# An antibody Fv against an AMP-binding enzyme

The target is an AMP-binding enzyme from Micrococcales, possibly a single domain: MIISGGENISSIELEKALYSHPEVQDVAVVGISHDKWGERPLAYVVQVPESTVDEDQLRQHCAEHVAKFKVPDRIEFVAELPRTATGKVRKHTLRADQS

The starting heavy (HC) and light (LC) chains, each numbered sequentially: VH: QVQLVQSGAEVKKPGSSVKVSCKASGGNFVNPSDSWVRQAPGQGLEWMGGIIPIIGYINYAQKFQGRVTITADESTSTAYMELSSLRSEDTAVYYCARLVISPDDLSTVYFVWGQGTLVTVSS VL: AIRMTQSPSSVSASVGDRVTITCRASQGINKYLAWYQQKPGRAPKLLISTASTLQSGVPSRFSGGGSGRGFTLTISSLQLEDFATYYCQQYYIHPYTFGQGTKVEIK

Here is the predicted structure of the unmutated complex.
Amino acid sequence: MIISGGENISSIELEKALYSHPEVQDVAVVGISHDKWGERPLAYVVQVPESTVDEDQLRQHCAEHVAKFKVPDRIEFVAELPRTATGKVRKHTLRADQS
Amino acid sequence: QVQLVQSGAEVKKPGSSVKVSCKASGGNFVNPSDSWVRQAPGQGLEWMGGIIPIIGYINYAQKFQGRVTITADESTSTAYMELSSLRSEDTAVYYCARLVISPDDLSTVYFVWGQGTLVTVSS
Amino acid sequence: AIRMTQSPSSVSASVGDRVTITCRASQGINKYLAWYQQKPGRAPKLLISTASTLQSGVPSRFSGGGSGRGFTLTISSLQLEDFATYYCQQYYIHPYTFGQGTKVEIK
Repeated sequence: MIISGGENISSIELEKALYSHPEVQDVAVVGISHDKWGERPLAYVVQVPESTVDEDQLRQHCAEHVAKFKVPDRIEFVAELPRTATGKVRKHTLRADQS
Repeated sequence: QVQLVQSGAEVKKPGSSVKVSCKASGGNFVNPSDSWVRQAPGQGLEWMGGIIPIIGYINYAQKFQGRVTITADESTSTAYMELSSLRSEDTAVYYCARLVISPDDLSTVYFVWGQGTLVTVSS
Repeated sequence: AIRMTQSPSSVSASVGDRVTITCRASQGINKYLAWYQQKPGRAPKLLISTASTLQSGVPSRFSGGGSGRGFTLTISSLQLEDFATYYCQQYYIHPYTFGQGTKVEIK
């Protein structure tokens, strides 16, 4: 759950919208801090092999499926998303002070 | 303006380890990713690895796999790179480079570099 | 990871010459390419982002072009302050990777 300007934004809803794009292999949506709205959604996408889909194309795709204020402010591409055995994206496992 | 400030120069003996820090200061920002890059005297930029802490993403260049550890502390806006089993060929300037997202316009990104940390490995 | 290859490795040129540096990606990166200038003892300085967008404070003699896999940096009239090493970097997909560099030397 991402809280933006007092509104709730479902990361699962955004992930489903992005997954529906044929060039998206995997996706994770996170909330990141924003000075004005508290949090905004950011997406990390794994593309299908040899895809050249870009951020603007995916943001436009997302806008066709969700309300405009829910569309992620940024989409970044990664080669893989590290996941737990249950399929959840592994977060916060790389903190320096936890060693 | 966001600045990346790295820890100071170090002189190390072969076989030891070095840990270089990279702290963001001078502004409010969100940090989705860091890269560590080194440059040996007279050589080009050599990518060592990168981290995106919020999703647990880490990737090390094959050359450094097993010797490099990259970590981050989001609460202090600090990233760390530790290189073990040092040898003379590891003498280089080590840079952190960060994609920094502006907290007032998240579509705006900046590529920011630390000042570099000279690590000298000599017997 | 996407491999970035620059050519030439070095170039010797005179003040006033036109210098062109090429950067090729091992796969398509759209227009997500940056160019940096680095002088000895200093961190790299961003010149151009998004293949062709000139950064604030960068002289207009610098220009960039290309998309997909092939990119160029052009210095239209080389000045004394321009001899340096130039790097390309893709930022299309993590991990973001760099070319090996091109050293521009003044004769």

All structures and outcomes here are computed predictions, plausible but unconfirmed by measurement.

## The heavy-chain loops and CDR-L1

What happens with isoleucine in place of HC Val109 and aspartate in place of LC Asn30?

The modelled interface deteriorates sharply, leaving no reliable pose. Originally, HC Val109 rests against target Arg74, and LC Asn30 hydrogen-bonds to target Asp54. Repulsion between neighboring aspartates may contribute, though neither substitution is tested alone. The starting sequence remains the working design.

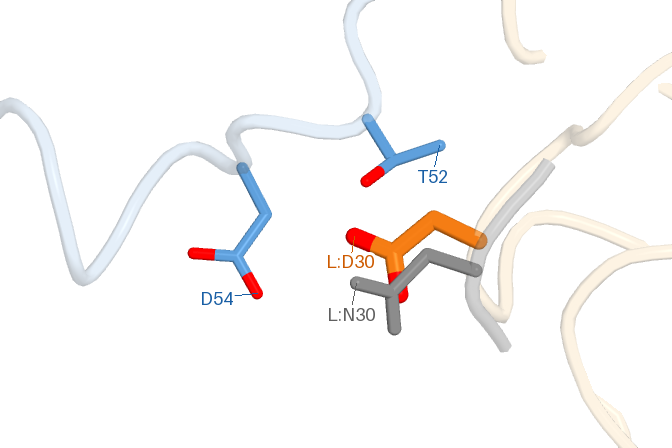
Aspartate (orange) in place of LC Asn30 (gray), overlaid on the earlier pose with target Thr52 and Asp54 (blue). Only one of the repeated predictions is pictured each time, with dashes for its possible hydrogen bonds; a bond that most other predictions lack is treated as absent in the text.

How does CDR-H2 take tryptophan in place of HC Ile55 and methionine in place of HC Tyr57?

This variant is predicted to bind worse. The tryptophan keeps isoleucine's contact with target Tyr44 but exchanges Leu81 and Val89 for other neighbors. The methionine meets target Pro82 instead of Val78 and Glu80. The antibody sits differently, suggesting that the pair fits the original arrangement poorly.

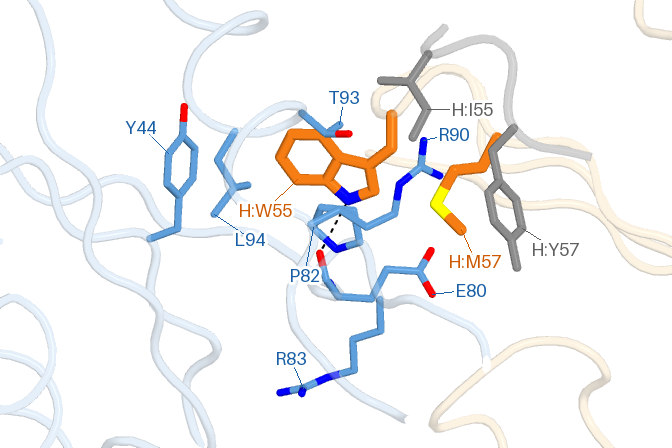
Tryptophan and methionine in place of HC Ile55 and Tyr57 near target Tyr44 and Pro82, with the old binder overlaid on the new pose.

What about leucine in place of HC Tyr57 and arginine in place of HC Pro103?

The modelled interface improves, and both substitutions enter the working design. Leucine retains packing against target Val78 and Glu80 and adds the nonpolar Pro82. In CDR-H3, arginine preserves the backbone hydrogen bond to target Asp35 and forms a salt bridge with its carboxylate. Either gain could explain the result.

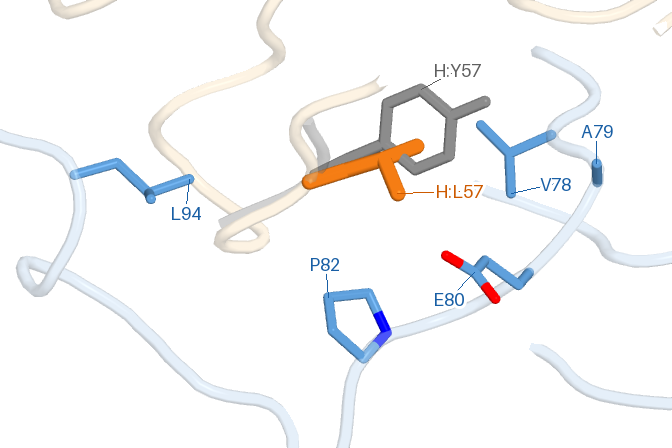
Leucine in place of HC Tyr57, with target Val78, Glu80 and Pro82.

## Around the target's Ile32, His34 and Asp73

What follows from valine in place of HC Pro53 and tyrosine in place of HC Leu106?

The pair is expected to hurt. In CDR-H2, valine loses proline's faint contact with target His92 and Leu94. In CDR-H3, tyrosine covers leucine's target patch of Ile32, His34, Arg40, Asp73 and Arg74, and hydrogen-bonds to the target backbone. However, LC contacts with target Glu50, Thr52 and Asp54 are lost, perhaps through a small readjustment.

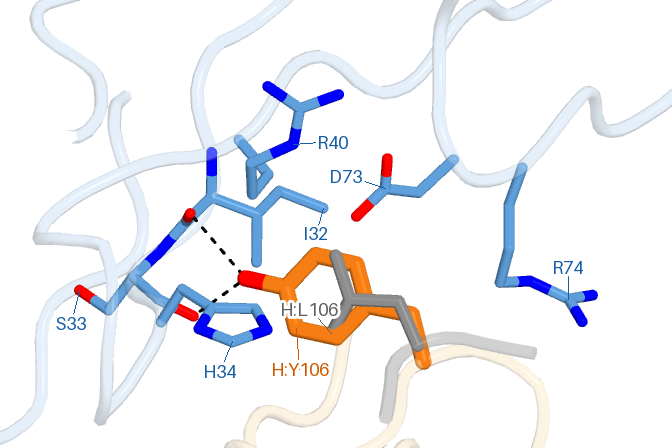
Tyrosine in place of HC Leu106, with target Ile32, Ser33 and His34.

How do leucine in place of HC Gly56 and serine in place of HC Leu106 fare?

They are computed to be unfavorable. The new CDR-H2 leucine lies against target Arg90 and His92, where glycine offers little contact. The small, polar serine hydrogen-bonds to target Asp73 but abandons the rest of its patch, which may outweigh packing gained elsewhere.

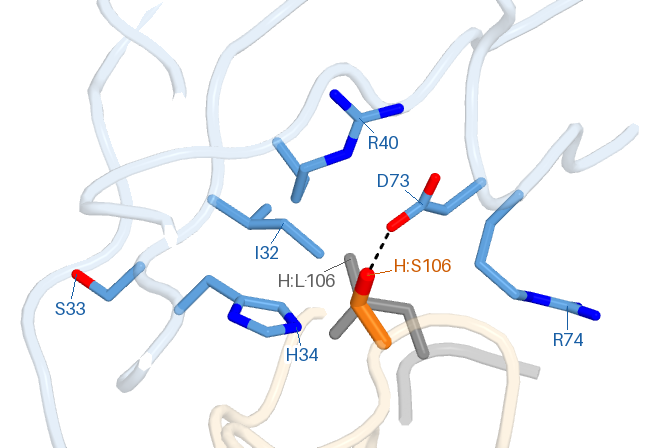
Serine in place of HC Leu106, with target Ile32, His34 and Asp73.

What if tyrosine in place of HC Leu106 accompanies threonine in place of LC Gly28?

Predicted binding is far worse. LC position 28 only grazes target Thr52 either way. Tyrosine stays against target Ile32, His34 and Asp73 but no longer packs against Arg40 or Arg74. The pose shifts and the same LC contacts disappear, suggesting that the larger ring is hard to accommodate.

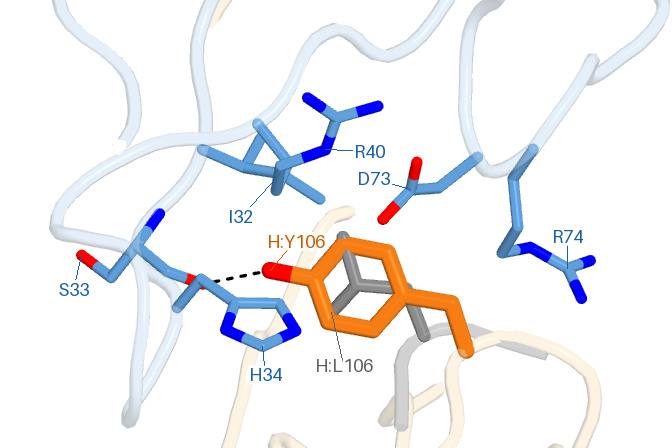
Tyrosine in place of HC Leu106, with target Arg40, Asp73 and Arg74.

## Along the target's strands

What comes of tyrosine in place of LC Gln27 and leucine in place of LC His94?

The modelled interface deteriorates. Tyrosine turns a glancing contact with target Glu50 into packing and a hydrogen bond. In CDR-L3, however, leucine loses histidine's hydrogen bond to target Glu76, backbone pairing with Phe77 and Ala79, and packing against Val78. Releasing this strand may be the greater cost.

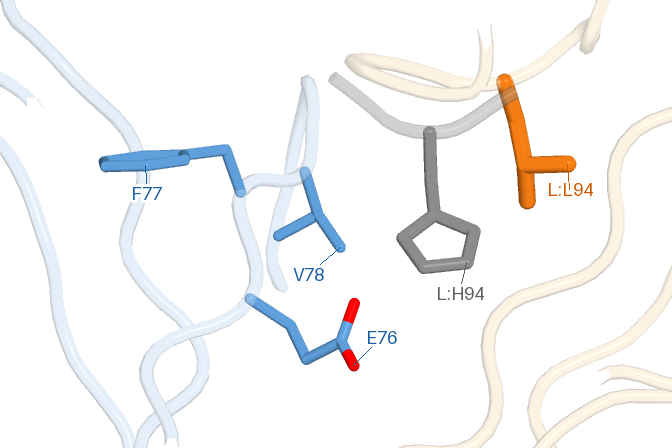
Leucine in place of LC His94, with target Glu76, Phe77 and Val78.

What is the effect of arginine in place of HC Ile55 and glycine in place of HC Leu57?

The combination is computed to be strongly unfavorable, and no dependable pose emerges. The original isoleucine touches target Tyr44 and Val89, while the leucine covers target Val78, Glu80 and Pro82. Introducing a charge and removing a side chain probably disrupts this largely hydrophobic packing.

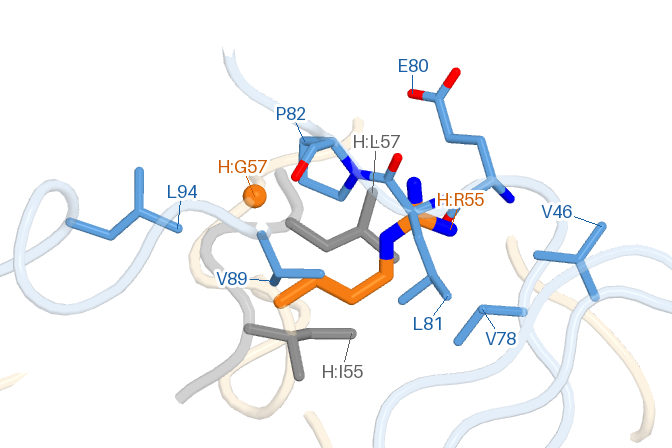
Arginine and glycine in place of HC Ile55 and Leu57, overlaid on the earlier pose with target Val78, Pro82 and Val89.

How does the interface respond to valine in place of HC Ile54 and phenylalanine in place of HC Leu99?

Predicted binding is about the same, and the working design stands. Valine keeps the hydrophobic contacts with target Val30 and Tyr44, adding His92 and Leu94. Phenylalanine lies against target Arg74 and Glu76, whereas leucine only brushes Arg74. Losing the salt bridge between LC Arg69 and target Glu50 accompanies these gains, but why they bring no benefit is unclear.

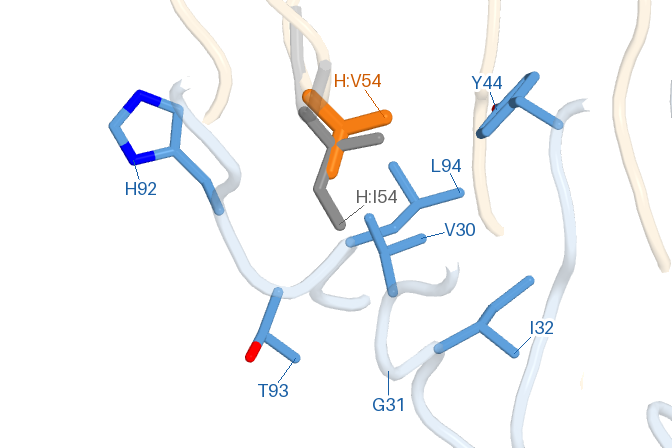
Valine in place of HC Ile54, with target Val30, Tyr44 and His92.

And phenylalanine in place of HC Leu99 with threonine in place of LC Asn30?

This variant is computed to be roughly neutral and is not kept. Phenylalanine again meets target Arg74 and Glu76, while threonine trades the hydrogen bond to target Asp54 for packing against Thr52. An aromatic ring seems to offer little beside those charged side chains.

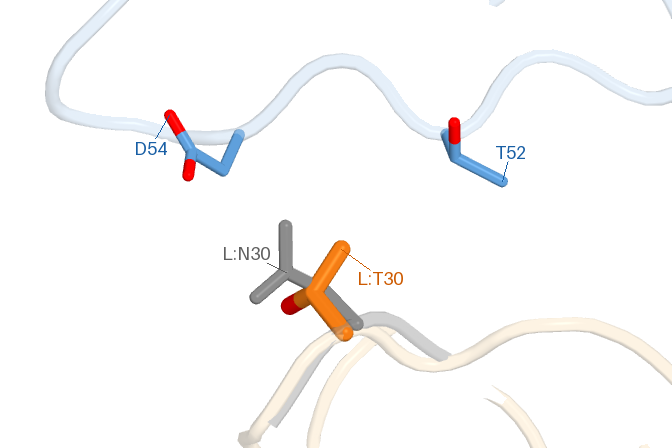
Threonine in place of LC Asn30, with target Thr52 and Asp54.

## CDR-H2, CDR-H3 and the target's Asp54 region

What results from leucine in place of HC Ile52 and valine in place of LC Tyr32?

The modelled interface deteriorates severely, with no trustworthy placement of the antibody. In the working design, HC Ile52 contacts target Tyr44 and LC Tyr32 contacts target Asp54. Altered branching at the first site or shorter reach at the second could be responsible.

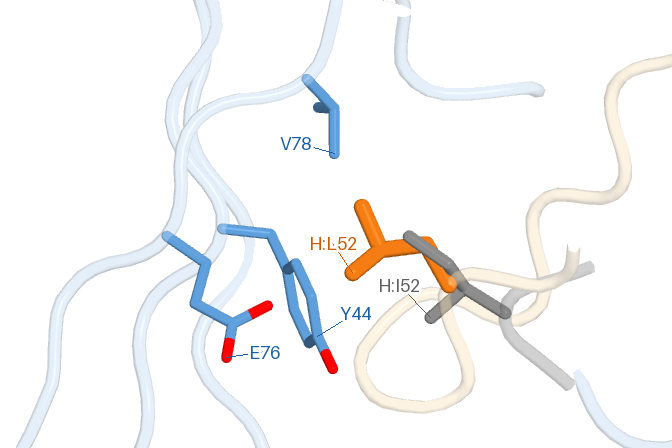
Leucine in place of HC Ile52, overlaid on the earlier pose with target Tyr44, Glu76 and Val78.

How about glycine in place of HC Ile51 and lysine in place of LC Tyr32?

These substitutions are expected to hurt greatly, and the pose is again uncertain. Lysine might seem suited to target Asp54, the tyrosine's neighbor. HC Ile51 has no consistent target contact, so glycine could act indirectly by loosening CDR-H2.

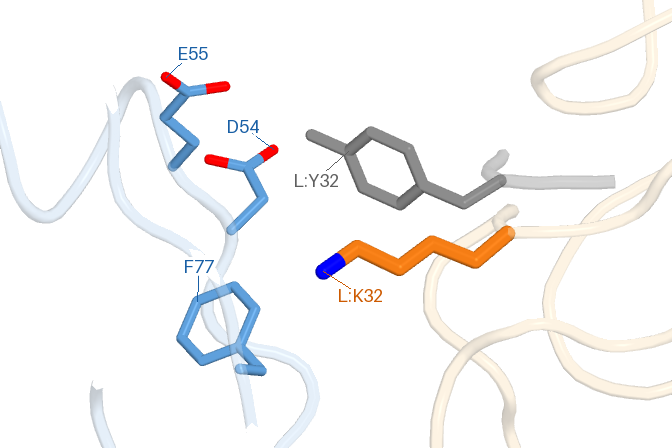
Lysine in place of LC Tyr32, overlaid on the earlier pose with target Asp54, Glu55 and Phe77.

What happens with leucine in place of HC Ile101 and glutamine in place of LC Asn30?

The variant is predicted to bind better and becomes the working design. Leucine keeps the packing against target Arg74. Glutamine rests against target Asp54 and hydrogen-bonds to the Val53 backbone instead, while LC Tyr32 moves from target Asp54 to Phe77. Glutamine's longer reach may matter, although its contribution is not isolated.

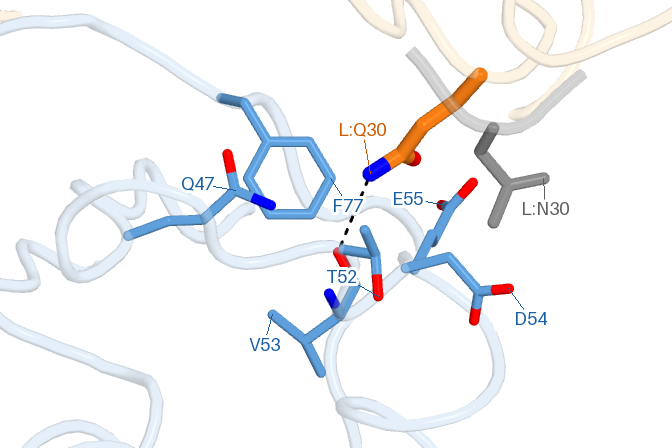
Glutamine in place of LC Asn30, with target Val53, Asp54 and Phe77.

What do glutamine in place of HC Ile58 and alanine in place of HC Asn59 do?

They are computed to be highly unfavorable. Isoleucine's packing against target Leu94 and asparagine's slight touch on target Glu80 both vanish, and the pose shifts. This end of CDR-H2 may need hydrophobic support to stay seated.

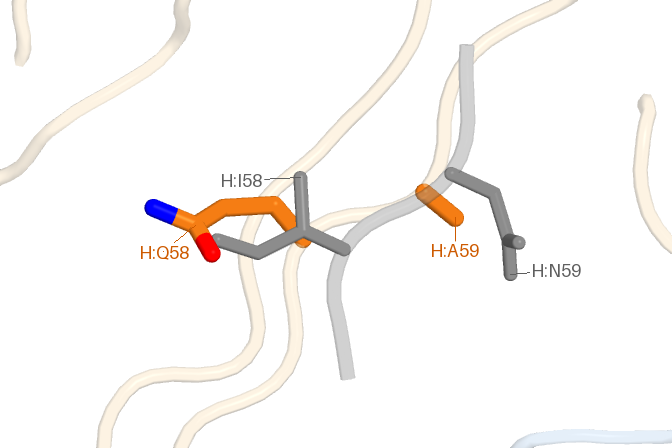
Glutamine and alanine in place of HC Ile58 and Asn59, with the old binder overlaid on the new pose.

How do lysine in place of HC Leu99 and serine in place of LC Tyr32 fare?

Together they are expected to help, and both are carried forward. Where leucine makes no lasting contact, lysine forms a salt bridge with target Glu76, despite the nearby positive Arg74. Serine gives up contact with target Phe77, while HC Pro53, HC Asp104 and LC Gln30 gain contacts. The salt bridge plausibly contributes, but so might these adjustments.

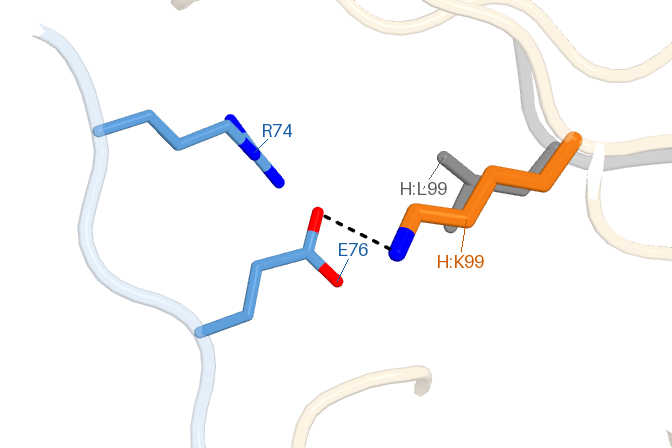
Lysine in place of HC Leu99, with target Arg74 and Glu76.

What follows from glycine in place of HC Asp104 and lysine in place of LC Gln30?

Binding is predicted to worsen. Glycine preserves the backbone hydrogen bond to target His34. Lysine gains salt bridges with target Asp54 and Asp56 but loses glutamine's hydrogen bonds to the backbone of target Val53 and Glu55. Those bonds may be worth more than charge pairing, or glycine may loosen CDR-H3.

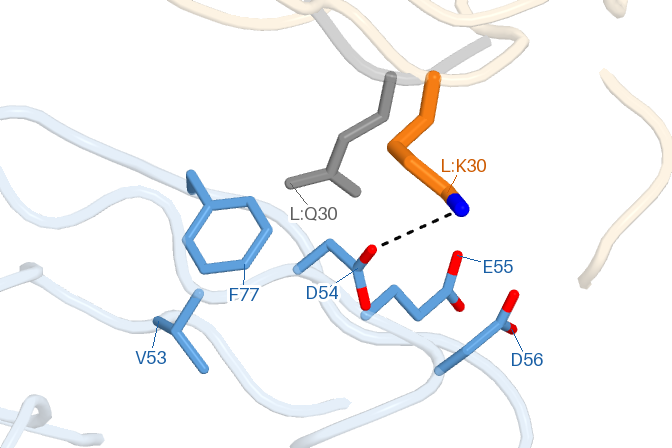
Lysine in place of LC Gln30, with target Val53, Asp54, Glu55 and Asp56.

What about valine in place of HC Pro53 and histidine in place of HC Ser107?

The modelled interface deteriorates. Histidine retains the backbone bond to target Arg74 and adds a hydrogen bond to Asp73. Valine loses proline's packing against target Thr93, and HC Asp104 releases target His34. Both variants with this valine fare worse, suggesting that proline's rigidity shapes CDR-H2.

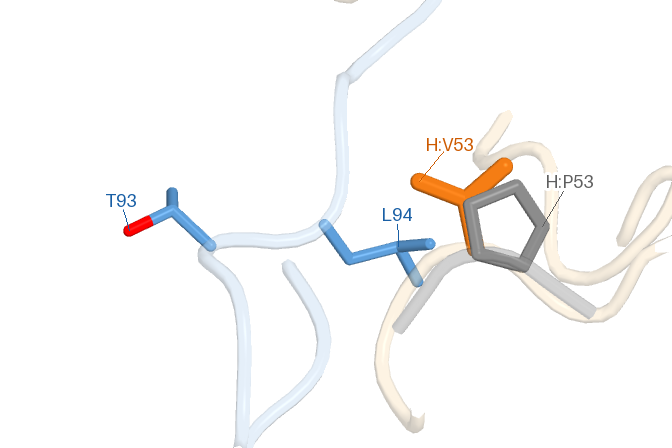
Valine in place of HC Pro53, with target Thr93 and Leu94.

## The whole interface

The best design carries HC Leu57, Lys99, Leu101 and Arg103 with LC Gln30 and Ser32, and is predicted to bind far better than the start: VH: QVQLVQSGAEVKKPGSSVKVSCKASGGNFVNPSDSWVRQAPGQGLEWMGGIIPIIGLINYAQKFQGRVTITADESTSTAYMELSSLRSEDTAVYYCARKVLSRDDLSTVYFVWGQGTLVTVSS VL: AIRMTQSPSSVSASVGDRVTITCRASQGIQKSLAWYQQKPGRAPKLLISTASTLQSGVPSRFSGGGSGRGFTLTISSLQLEDFATYYCQQYYIHPYTFGQGTKVEIK

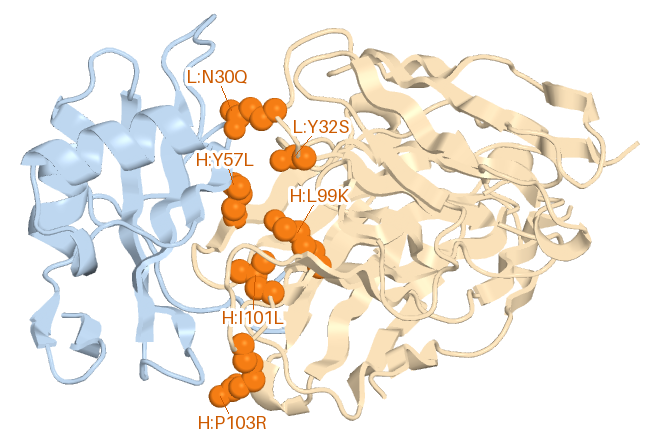
The final complex, with the target pale blue, the binder pale orange and substituted side chains as orange spheres.

Because substitutions come in pairs, preferences at individual positions are inferences. The predictions favor an aliphatic CDR-H2, with HC positions 52, 54 and 55 around target Tyr44 and HC Leu57 against target Val78 and Pro82. In CDR-H3, they favor positive side chains at HC 99 and 103, facing target Glu76 and Asp35. Leucine suits HC 101, against target Arg74, and HC 106, among target Ile32, His34 and Asp73.

On the light chain, they favor a neutral amide at LC 30 that reaches the target backbone, with LC Tyr92 and Ile93 covering target Phe77. LC 32 need not be aromatic.

The predictions argue against tryptophan or arginine at HC 55, tyrosine or serine at HC 106, charge at LC 30, and replacing HC Pro53 or stripping CDR-H2 of hydrophobic side chains. Added contacts alone do not ensure better predicted binding.